# Reading an antibody interface with an XRE family regulator

A lone tryptophan sits near the end of the last helix of our target, an XRE family transcriptional regulator from Pandoraea. What should an antibody offer to the surface around it?

The target sequence: MTIHHTHQLAILGEILIHSRHAKHLTTAELASHLNRPESFVIEYESGEYRLDLPELVDIADALGIDIVELVNLYQQRIWLSTARS

The starting antibody Fv: VH: EVQLLESGGGLVQPGGSLRLSCAASGFTYGSKGSSWVRQAPGKGLEWVSSIIIPTGTTYYADSVKGRFTISRDNSKNTLYLQMNSLRAEDTAVYYCARDVPVDNDPDRTEMVWGQGTTVTVSS VL: QAVLTQPASLSASPGASASLTCTLRSGFNVDANIIYWYQQKPGSPPQYLLRYLSDSDKQQGSGVPSRFSGSKDASANAGILLISGLQSEDEADYYCMITYNSRLVFGGGTKLTVL

Modelled complex:
Amino acid sequence: MTIHHTHQLAILGEILIHSRHAKHLTTAELASHLNRPESFVIEYESGEYRLDLPELVDIADALGIDIVELVNLYQQRIWLSTARS
Amino acid sequence: EVQLLESGGGLVQPGGSLRLSCAASGFTYGSKGSSWVRQAPGKGLEWVSSIIIPTGTTYYADSVKGRFTISRDNSKNTLYLQMNSLRAEDTAVYYCARDVPVDNDPDRTEMVWGQGTTVTVSS
Amino acid sequence: QAVLTQPASLSASPGASASLTCTLRSGFNVDANIIYWYQQKPGSPPQYLLRYLSDSDKQQGSGVPSRFSGSKDASANAGILLISGLQSEDEADYYCMITYNSRLVFGGGTKLTVL
């Protein structure tokens, strides 16, 4: 991991948690939808797993989120946060 | 307890230039972005420009792009707005605004605004 | 077309509630945007009130009374600022804002009159 991405991964994880809760899905239900183990969802939501773009698109699809809207919300949250390099 | 103080406003003819300053006082963590927002007499708030940390990337409203330049001086904790080729429609109160953490919590931020400095562009 | 639309004015009685709307243009989804609210009194700079994404992701500004709250009406694609127990000092201009593509986008503002 780069030294600057721990905070960014945590923010992304929080967004994805809130999005999953908005769909009333458990981590197990979402993981089943993704054909991945439940630990995958738990780890990317905590920021311990670094998602790549294909994985993020798959998660957005499973959550019914427009990927462009997701990226915009991520940028909004990054805009809000203080710089922690 | 962060306070922002703008200066450098005044009366200027169309085509002229002004440089606005925004000095910050009080303790702050580094904020993500610093912005200029203006308000014409009797009108609403209009975003003008932002500069973000850590990249120093700058962003401008289309109405000012190419004419205005945002910058900062880290040694003076001061934000600047260089305004060139001023037009009558640039007449406004100019506010600086920064998102700063509260309660020493970097995830709990608020936008702090200065008192504003008035720019009048008139012949 | 403006990205954020607010009614120009709203009147309400002391002690009543006021519901101020901030409608996002087609192409924006209110559920995917954090809505910021600011209060501005004559001759003063704006003051941060609160931000709202969802009930689990919201923030009240420091010193802002709990009678100010945020919500959303998804069917109207609108953010809502609710002010309950209106007081005379709540008479002010109210602005909503979002960030989009690293830009700040403000609504036109609503003048709230407390009669």

That tryptophan is W79. Target residues carry no prefix, while H: and L: mark the antibody's heavy and light chains, each numbered sequentially. Every structure here, and every verdict on whether a swap strengthens, weakens or maintains binding, comes from computation rather than measurement.

Each step alters the current lead, the best design so far, and its swaps are carried forward only if they improve on it. We begin with the starting Fv, which has no reliable placement on the target.

## Step 1: L:T99R

What happens when L:T99R puts a long, positive side chain into CDR-L3?

Prediction: The swap is tolerated, and the lead is unchanged. Neither the threonine nor the arginine version docks convincingly, so we have no contacts to compare.

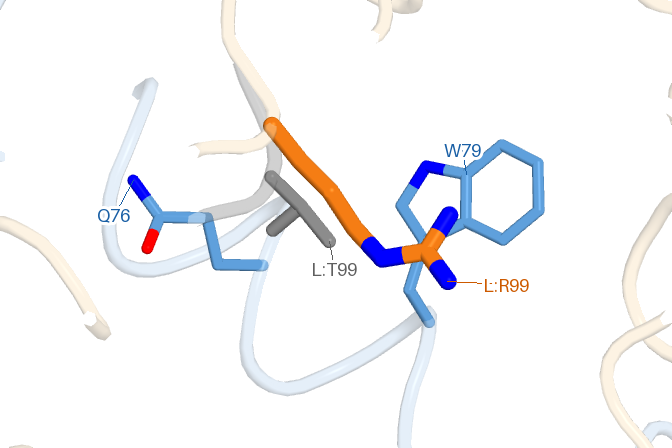
L:T99R beside target Q76 and W79, with the old side chain gray, the new one orange and target residues blue, as in all close-ups. The close-ups each come from a single predicted structure, whose polar contacts are dashed; the text follows the consensus of the predictions, so the two can differ.

## Step 2: L:S56N and L:Y100I

How does the design fare with L:S56N in CDR-L2 and L:Y100I in CDR-L3?

Prediction: It is expected to be a weaker binder. Losing an aromatic ring could remove useful packing surface, but with both poses uncertain, we cannot blame either swap.

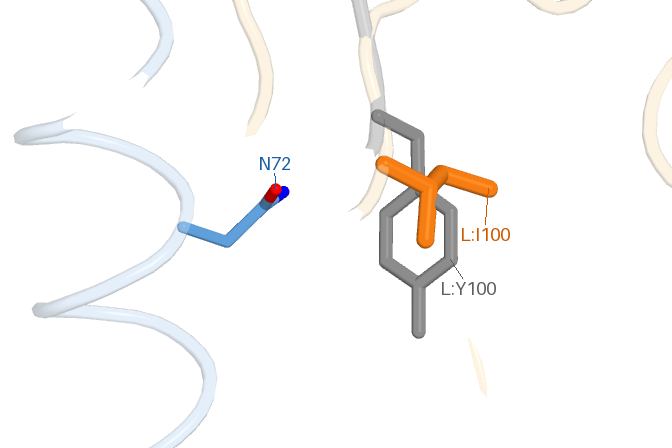
L:Y100I shown with target N72.

## Step 3: H:S50T and H:P101L

Does it matter if H:S50T adds a methyl group in CDR-H2 while H:P101L removes a proline from CDR-H3?

Prediction: Binding is expected to stay about the same. The extra nonpolar bulk leaves the placement unresolved, and the starting design remains the current lead.

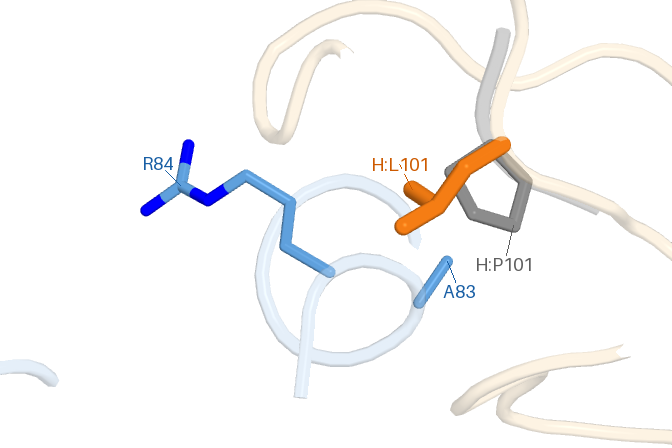
H:P101L near target A83 and R84, with the old binder laid onto the new pose.

## Step 4: H:G30S and L:S102N

What about two small polar changes, H:G30S in CDR-H1 and L:S102N in CDR-L3?

Prediction: The pair is predicted to be advantageous, and both swaps enter the current lead. A credible pose now appears, in which H:S30 makes a backbone-to-backbone hydrogen bond with target A83 and L:N102 rests against W79.

Why might serine matter for a bond that glycine could also make? It is less flexible, so it may steady the loop beside the target's strand. Still, either swap could account for the gain.

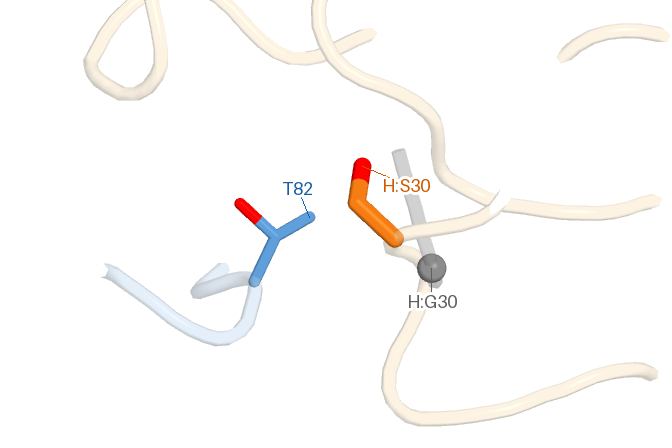
H:G30S shown with target T82.

## Step 5: H:K32Y and L:A32F

Suppose we add two aromatic rings, through H:K32Y in CDR-H1 and L:A32F in CDR-L1. What follows?

Prediction: A weaker binder is expected. In the lead, H:K32 only grazes Q8, S81, T82 and A83, while L:A32 lies against E69. The variant has no dependable pose. Phenylalanine may crowd a spot that suits alanine, though the effects are entangled.

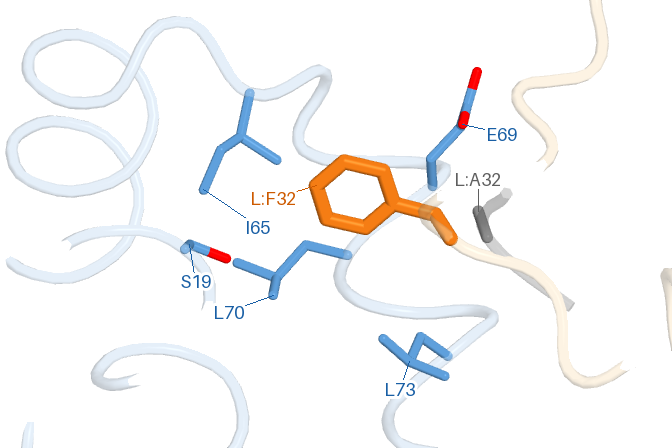
L:A32F among target S19, I65, E69, L70 and L73.

## Step 6: H:K32Y

What does H:K32Y do alone?

Prediction: It is predicted to be severely damaging. Lysine's glancing contacts give way to an uncertain placement of the whole antibody. Such light contacts do not explain so large a loss, and we learn only that this lead accommodates tyrosine poorly.

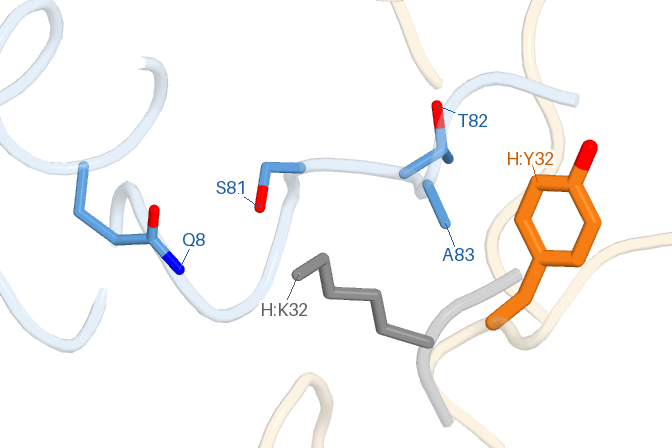
H:K32Y with target Q8, S81, T82 and A83.

## Step 7: H:K32Y and L:T99V

And if H:K32Y is paired with L:T99V in CDR-L3?

Prediction: We expect a much weaker binder. L:T99 touches W79 and hydrogen-bonds through its backbone to Q76. Valine has a similar shape and could in principle do both, yet no clear pose survives. Since tyrosine alone is so costly, this says little about valine.

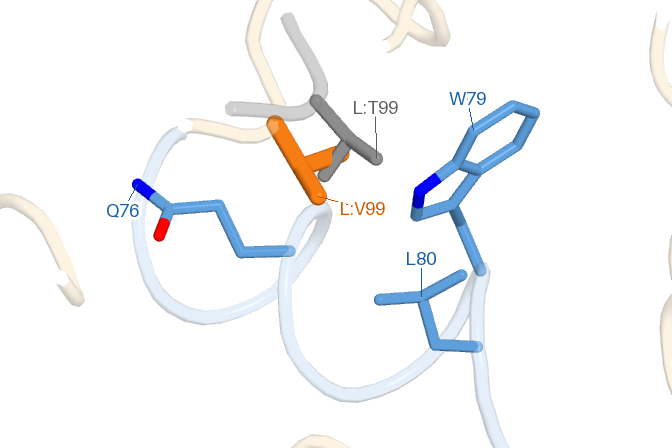
L:T99V beside target Q76, W79 and L80.

## Step 8: H:P106R and L:T99D

What comes of two new charges, H:P106R in CDR-H3 and L:T99D in CDR-L3?

Prediction: Together they are predicted to be damaging. The lead sets H:P106 against R84 and L:T99 against W79, whereas the variant cannot be placed reliably. Arginine may repel R84, and aspartate may resist shedding water beside the tryptophan.

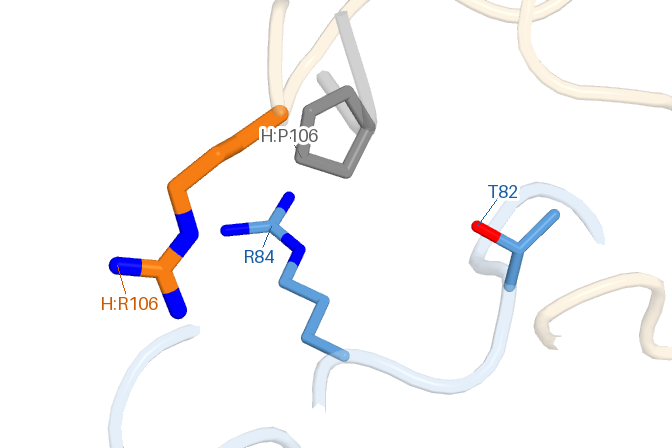
H:P106R near target T82 and R84, with the variant laid onto the earlier design's pose.

## Step 9: H:I52K

How does CDR-H2 respond to H:I52K?

Prediction: This variant is expected to bind more weakly. Isoleucine offers W79 a nonpolar surface, and with lysine the pose becomes doubtful. A reasonable inference is that a flexible, charged side chain supports the ring less well here.

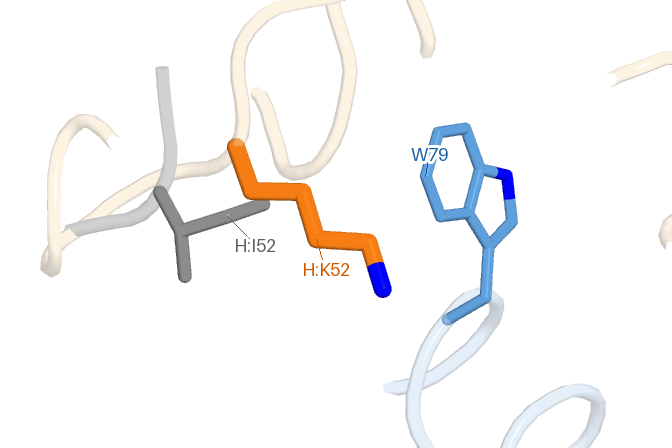
H:I52K next to target W79.

## Step 10: H:I52F and H:D107S

What if the same position takes H:I52F, alongside H:D107S in CDR-H3?

Prediction: The pair is predicted to be tolerated, and is not carried forward. Phenylalanine keeps the W79 contact and also reaches I78. H:S50 and H:Y59 now meet W79 while L:L104 loses it, suggesting a roughly even trade. Neither residue at H:107 makes a consistent target contact.

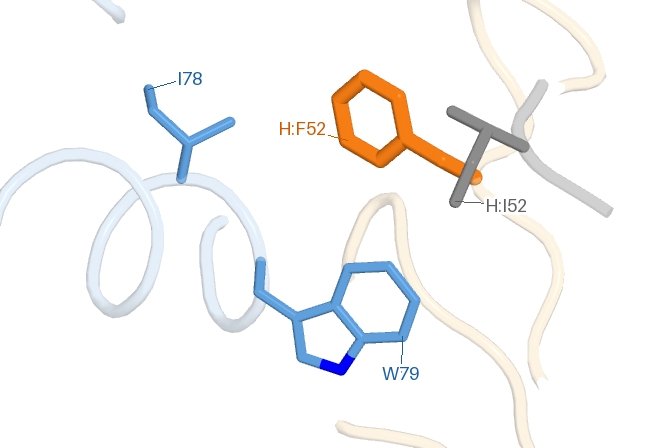
H:I52F with target I78 and W79.

## Step 11: H:K32Y and H:I53V

Where do we land when H:K32Y comes with H:I53V, a shorter side chain in CDR-H2?

Prediction: A far weaker binder is expected. H:I53 has no stable contact with the target in the lead, and the variant lacks a trustworthy pose. The result resembles tyrosine alone, with no sign that valine compensates.

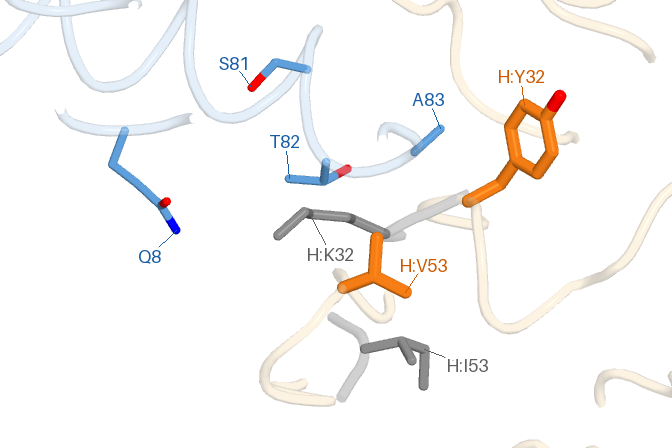
H:K32Y and H:I53V with target Q8, S81, T82 and A83.

## Step 12: H:K32S and L:N33Q

What about shrinking one side chain with H:K32S and lengthening another with L:N33Q in CDR-L1?

Prediction: The combination is predicted to be damaging. L:N33 hydrogen-bonds to N72 and Q76 on the target helix, and glutamine's extra methylene may push the amide out of register. With the docking now uncertain, serine could equally be responsible.

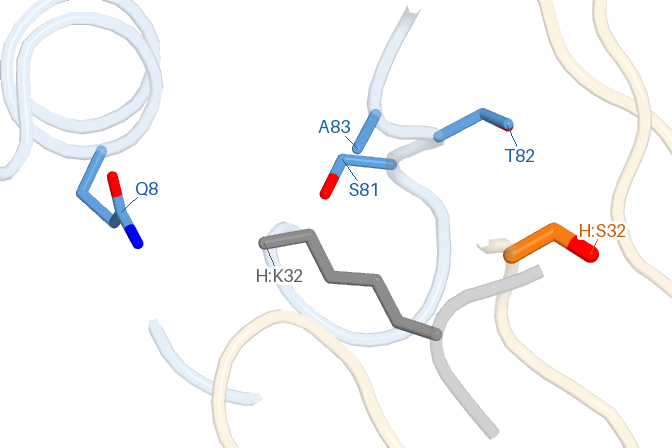
H:K32S near target Q8, S81, T82 and A83.

## Step 13: H:K32N and L:I34E

How do H:K32N and the CDR-L1 swap L:I34E compare with the lead?

Prediction: They are expected to give a much weaker binder. L:I34 leans on Q76 and hydrogen-bonds to it through the backbone, while the variant finds no convincing position. Burying glutamate against the helix could be costly, although its effect is not isolated.

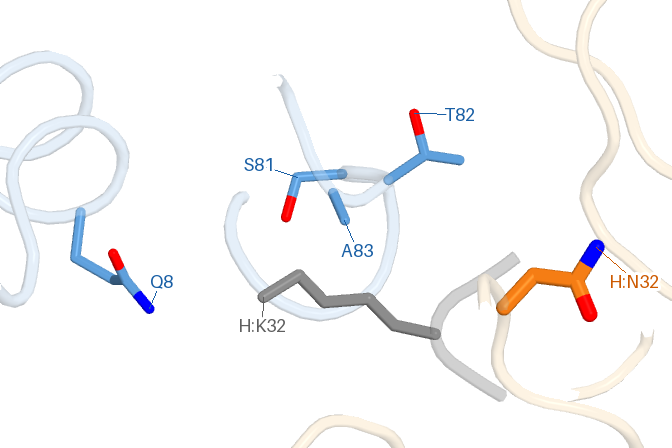
H:K32N near target Q8, S81, T82 and A83, with the variant laid onto the earlier design's pose.

## Step 14: H:D99P

What should we expect from H:D99P, at the base of CDR-H3?

Prediction: The design is expected to be a much stronger binder, and it becomes the current lead. Aspartate scarcely reaches W79, whereas proline nestles against both W79 and L80. H:S50 also comes into contact with W79.

Why might this work? Tryptophan and leucine form a hydrophobic patch, which probably suits a nonpolar ring better than a carboxylate. Proline may also stiffen the loop in a useful shape. As the only swap, it earns the credit.

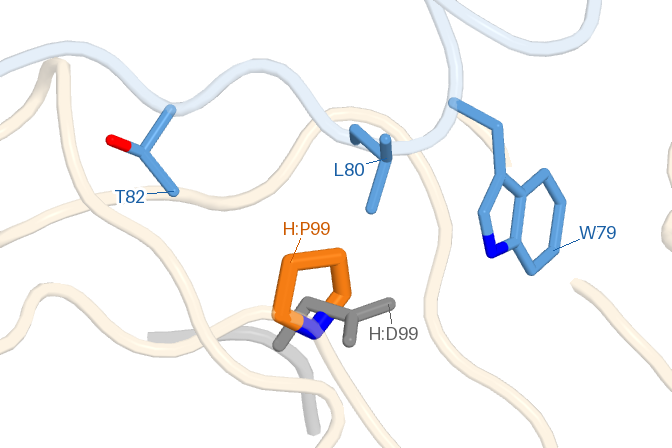
H:D99P beside target W79, L80 and T82.

## Step 15: H:P106Y

Further along CDR-H3, what does H:P106Y bring?

Prediction: It is predicted to be damaging. In the current lead, the backbone of H:P106 hydrogen-bonds to T82. Tyrosine instead presses against T82 and R84, and the backbone bond between H:K32 and S81 also disappears. The added packing apparently fails to repay the lost hydrogen bonds.

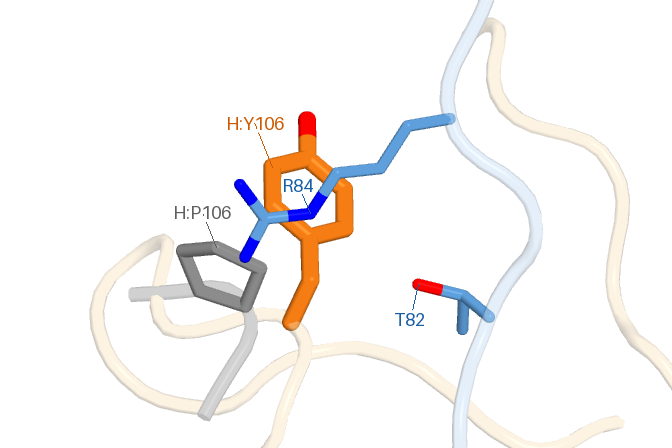
H:P106Y with target T82 and R84.

## Step 16: H:Y29W and H:K32Y

What happens when CDR-H1 takes both H:Y29W and H:K32Y?

Prediction: A stronger binder is expected, and both swaps join the current lead. H:Y29 contacts T82 and R84 and hydrogen-bonds to the latter. Tryptophan gives up that bond but spreads across T82, A83 and R84. H:Y32 keeps lysine's I78 contact and backbone bond to S81, and adds packing against W79 and S81.

How do we square this with step 6? The surroundings differ: H:P99, H:W29 or both may position the loop so that tyrosine fits. We cannot divide the gain between the two swaps.

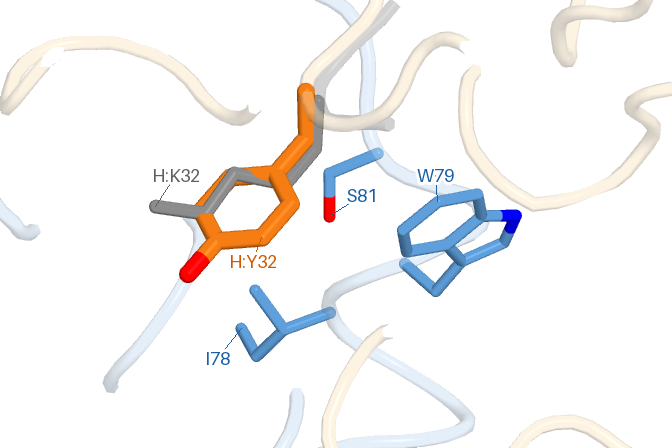
H:K32Y beside target I78, W79 and S81.

## Step 17: H:S31D and H:S50E

What if two serines turn acidic, through H:S31D in CDR-H1 and H:S50E in CDR-H2?

Prediction: The pair is predicted to be highly damaging. H:S50 sits against W79, which glutamate only skims. Position H:31 shifts from brushing S81 and T82 to brushing A83. Although H:Y32 gains contact with T82, H:T28 loses its hydrogen bonds to S85 and H:W29 loses R84. Charge beside W79 is a plausible cause, but aspartate could also disturb CDR-H1.

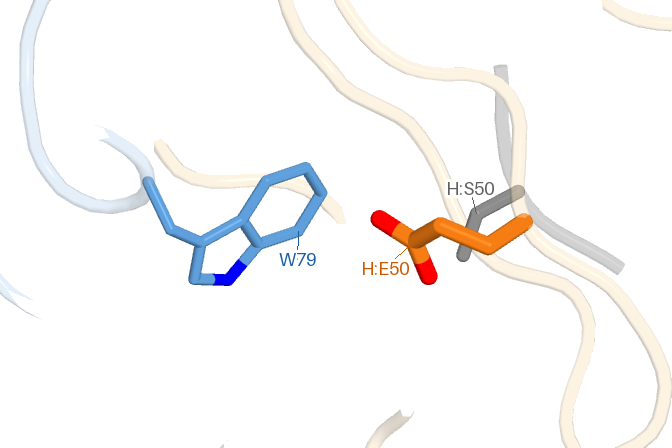
H:S50E next to target W79.

## What does this target want from a binder?

The best design overall comes from step 16. It carries H:Y29W, H:G30S, H:K32Y, H:D99P and L:S102N, has a confidently modelled interface, and is expected to be a much stronger binder than the start.

Its sequence: VH: EVQLLESGGGLVQPGGSLRLSCAASGFTWSSYGSSWVRQAPGKGLEWVSSIIIPTGTTYYADSVKGRFTISRDNSKNTLYLQMNSLRAEDTAVYYCARPVPVDNDPDRTEMVWGQGTTVTVSS VL: QAVLTQPASLSASPGASASLTCTLRSGFNVDANIIYWYQQKPGSPPQYLLRYLSDSDKQQGSGVPSRFSGSKDASANAGILLISGLQSEDEADYYCMITYNNRLVFGGGTKLTVL

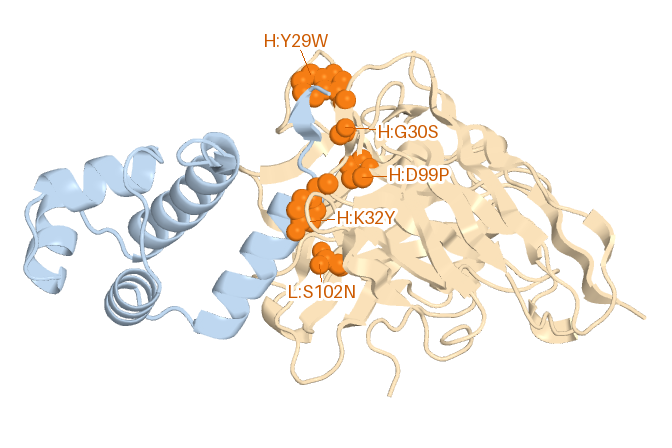
The whole final complex, with the target pale blue, the binder pale orange and side chains that differ from the start as orange spheres.

Above all, the predictions favor uncharged surroundings for W79 and L80. H:P99 contacts both and gives the clearest gain from a single swap. H:Y32, H:S50, H:M111, L:T99, L:N102 and L:L104 complete the lining around W79. At H:52, which touches W79 in an earlier lead, a hydrophobic side chain fares better than lysine.

Along the target's tail, they favor backbone pairing supported by aromatic packing. H:T28, H:S30 and H:Y32 bond to the backbone of S85, A83 and S81 respectively, while H:W29 covers T82 through R84.

Along the helix, the favored design uses amides at L:N29 for E69 and at L:N33 for N72 and Q76. Small L:A32 meets E69, hydrophobic L:I34 spans L73, Q76 and R77, and L:D57 forms a salt bridge with R77. None of these positions is tested alone.

What should we avoid? The predictions argue against new charges around W79, and against bulk gained at the expense of backbone hydrogen bonds. They also caution against judging a side chain outside its setting, since tyrosine at H:32 is favored only in the company of H:P99 and H:W29.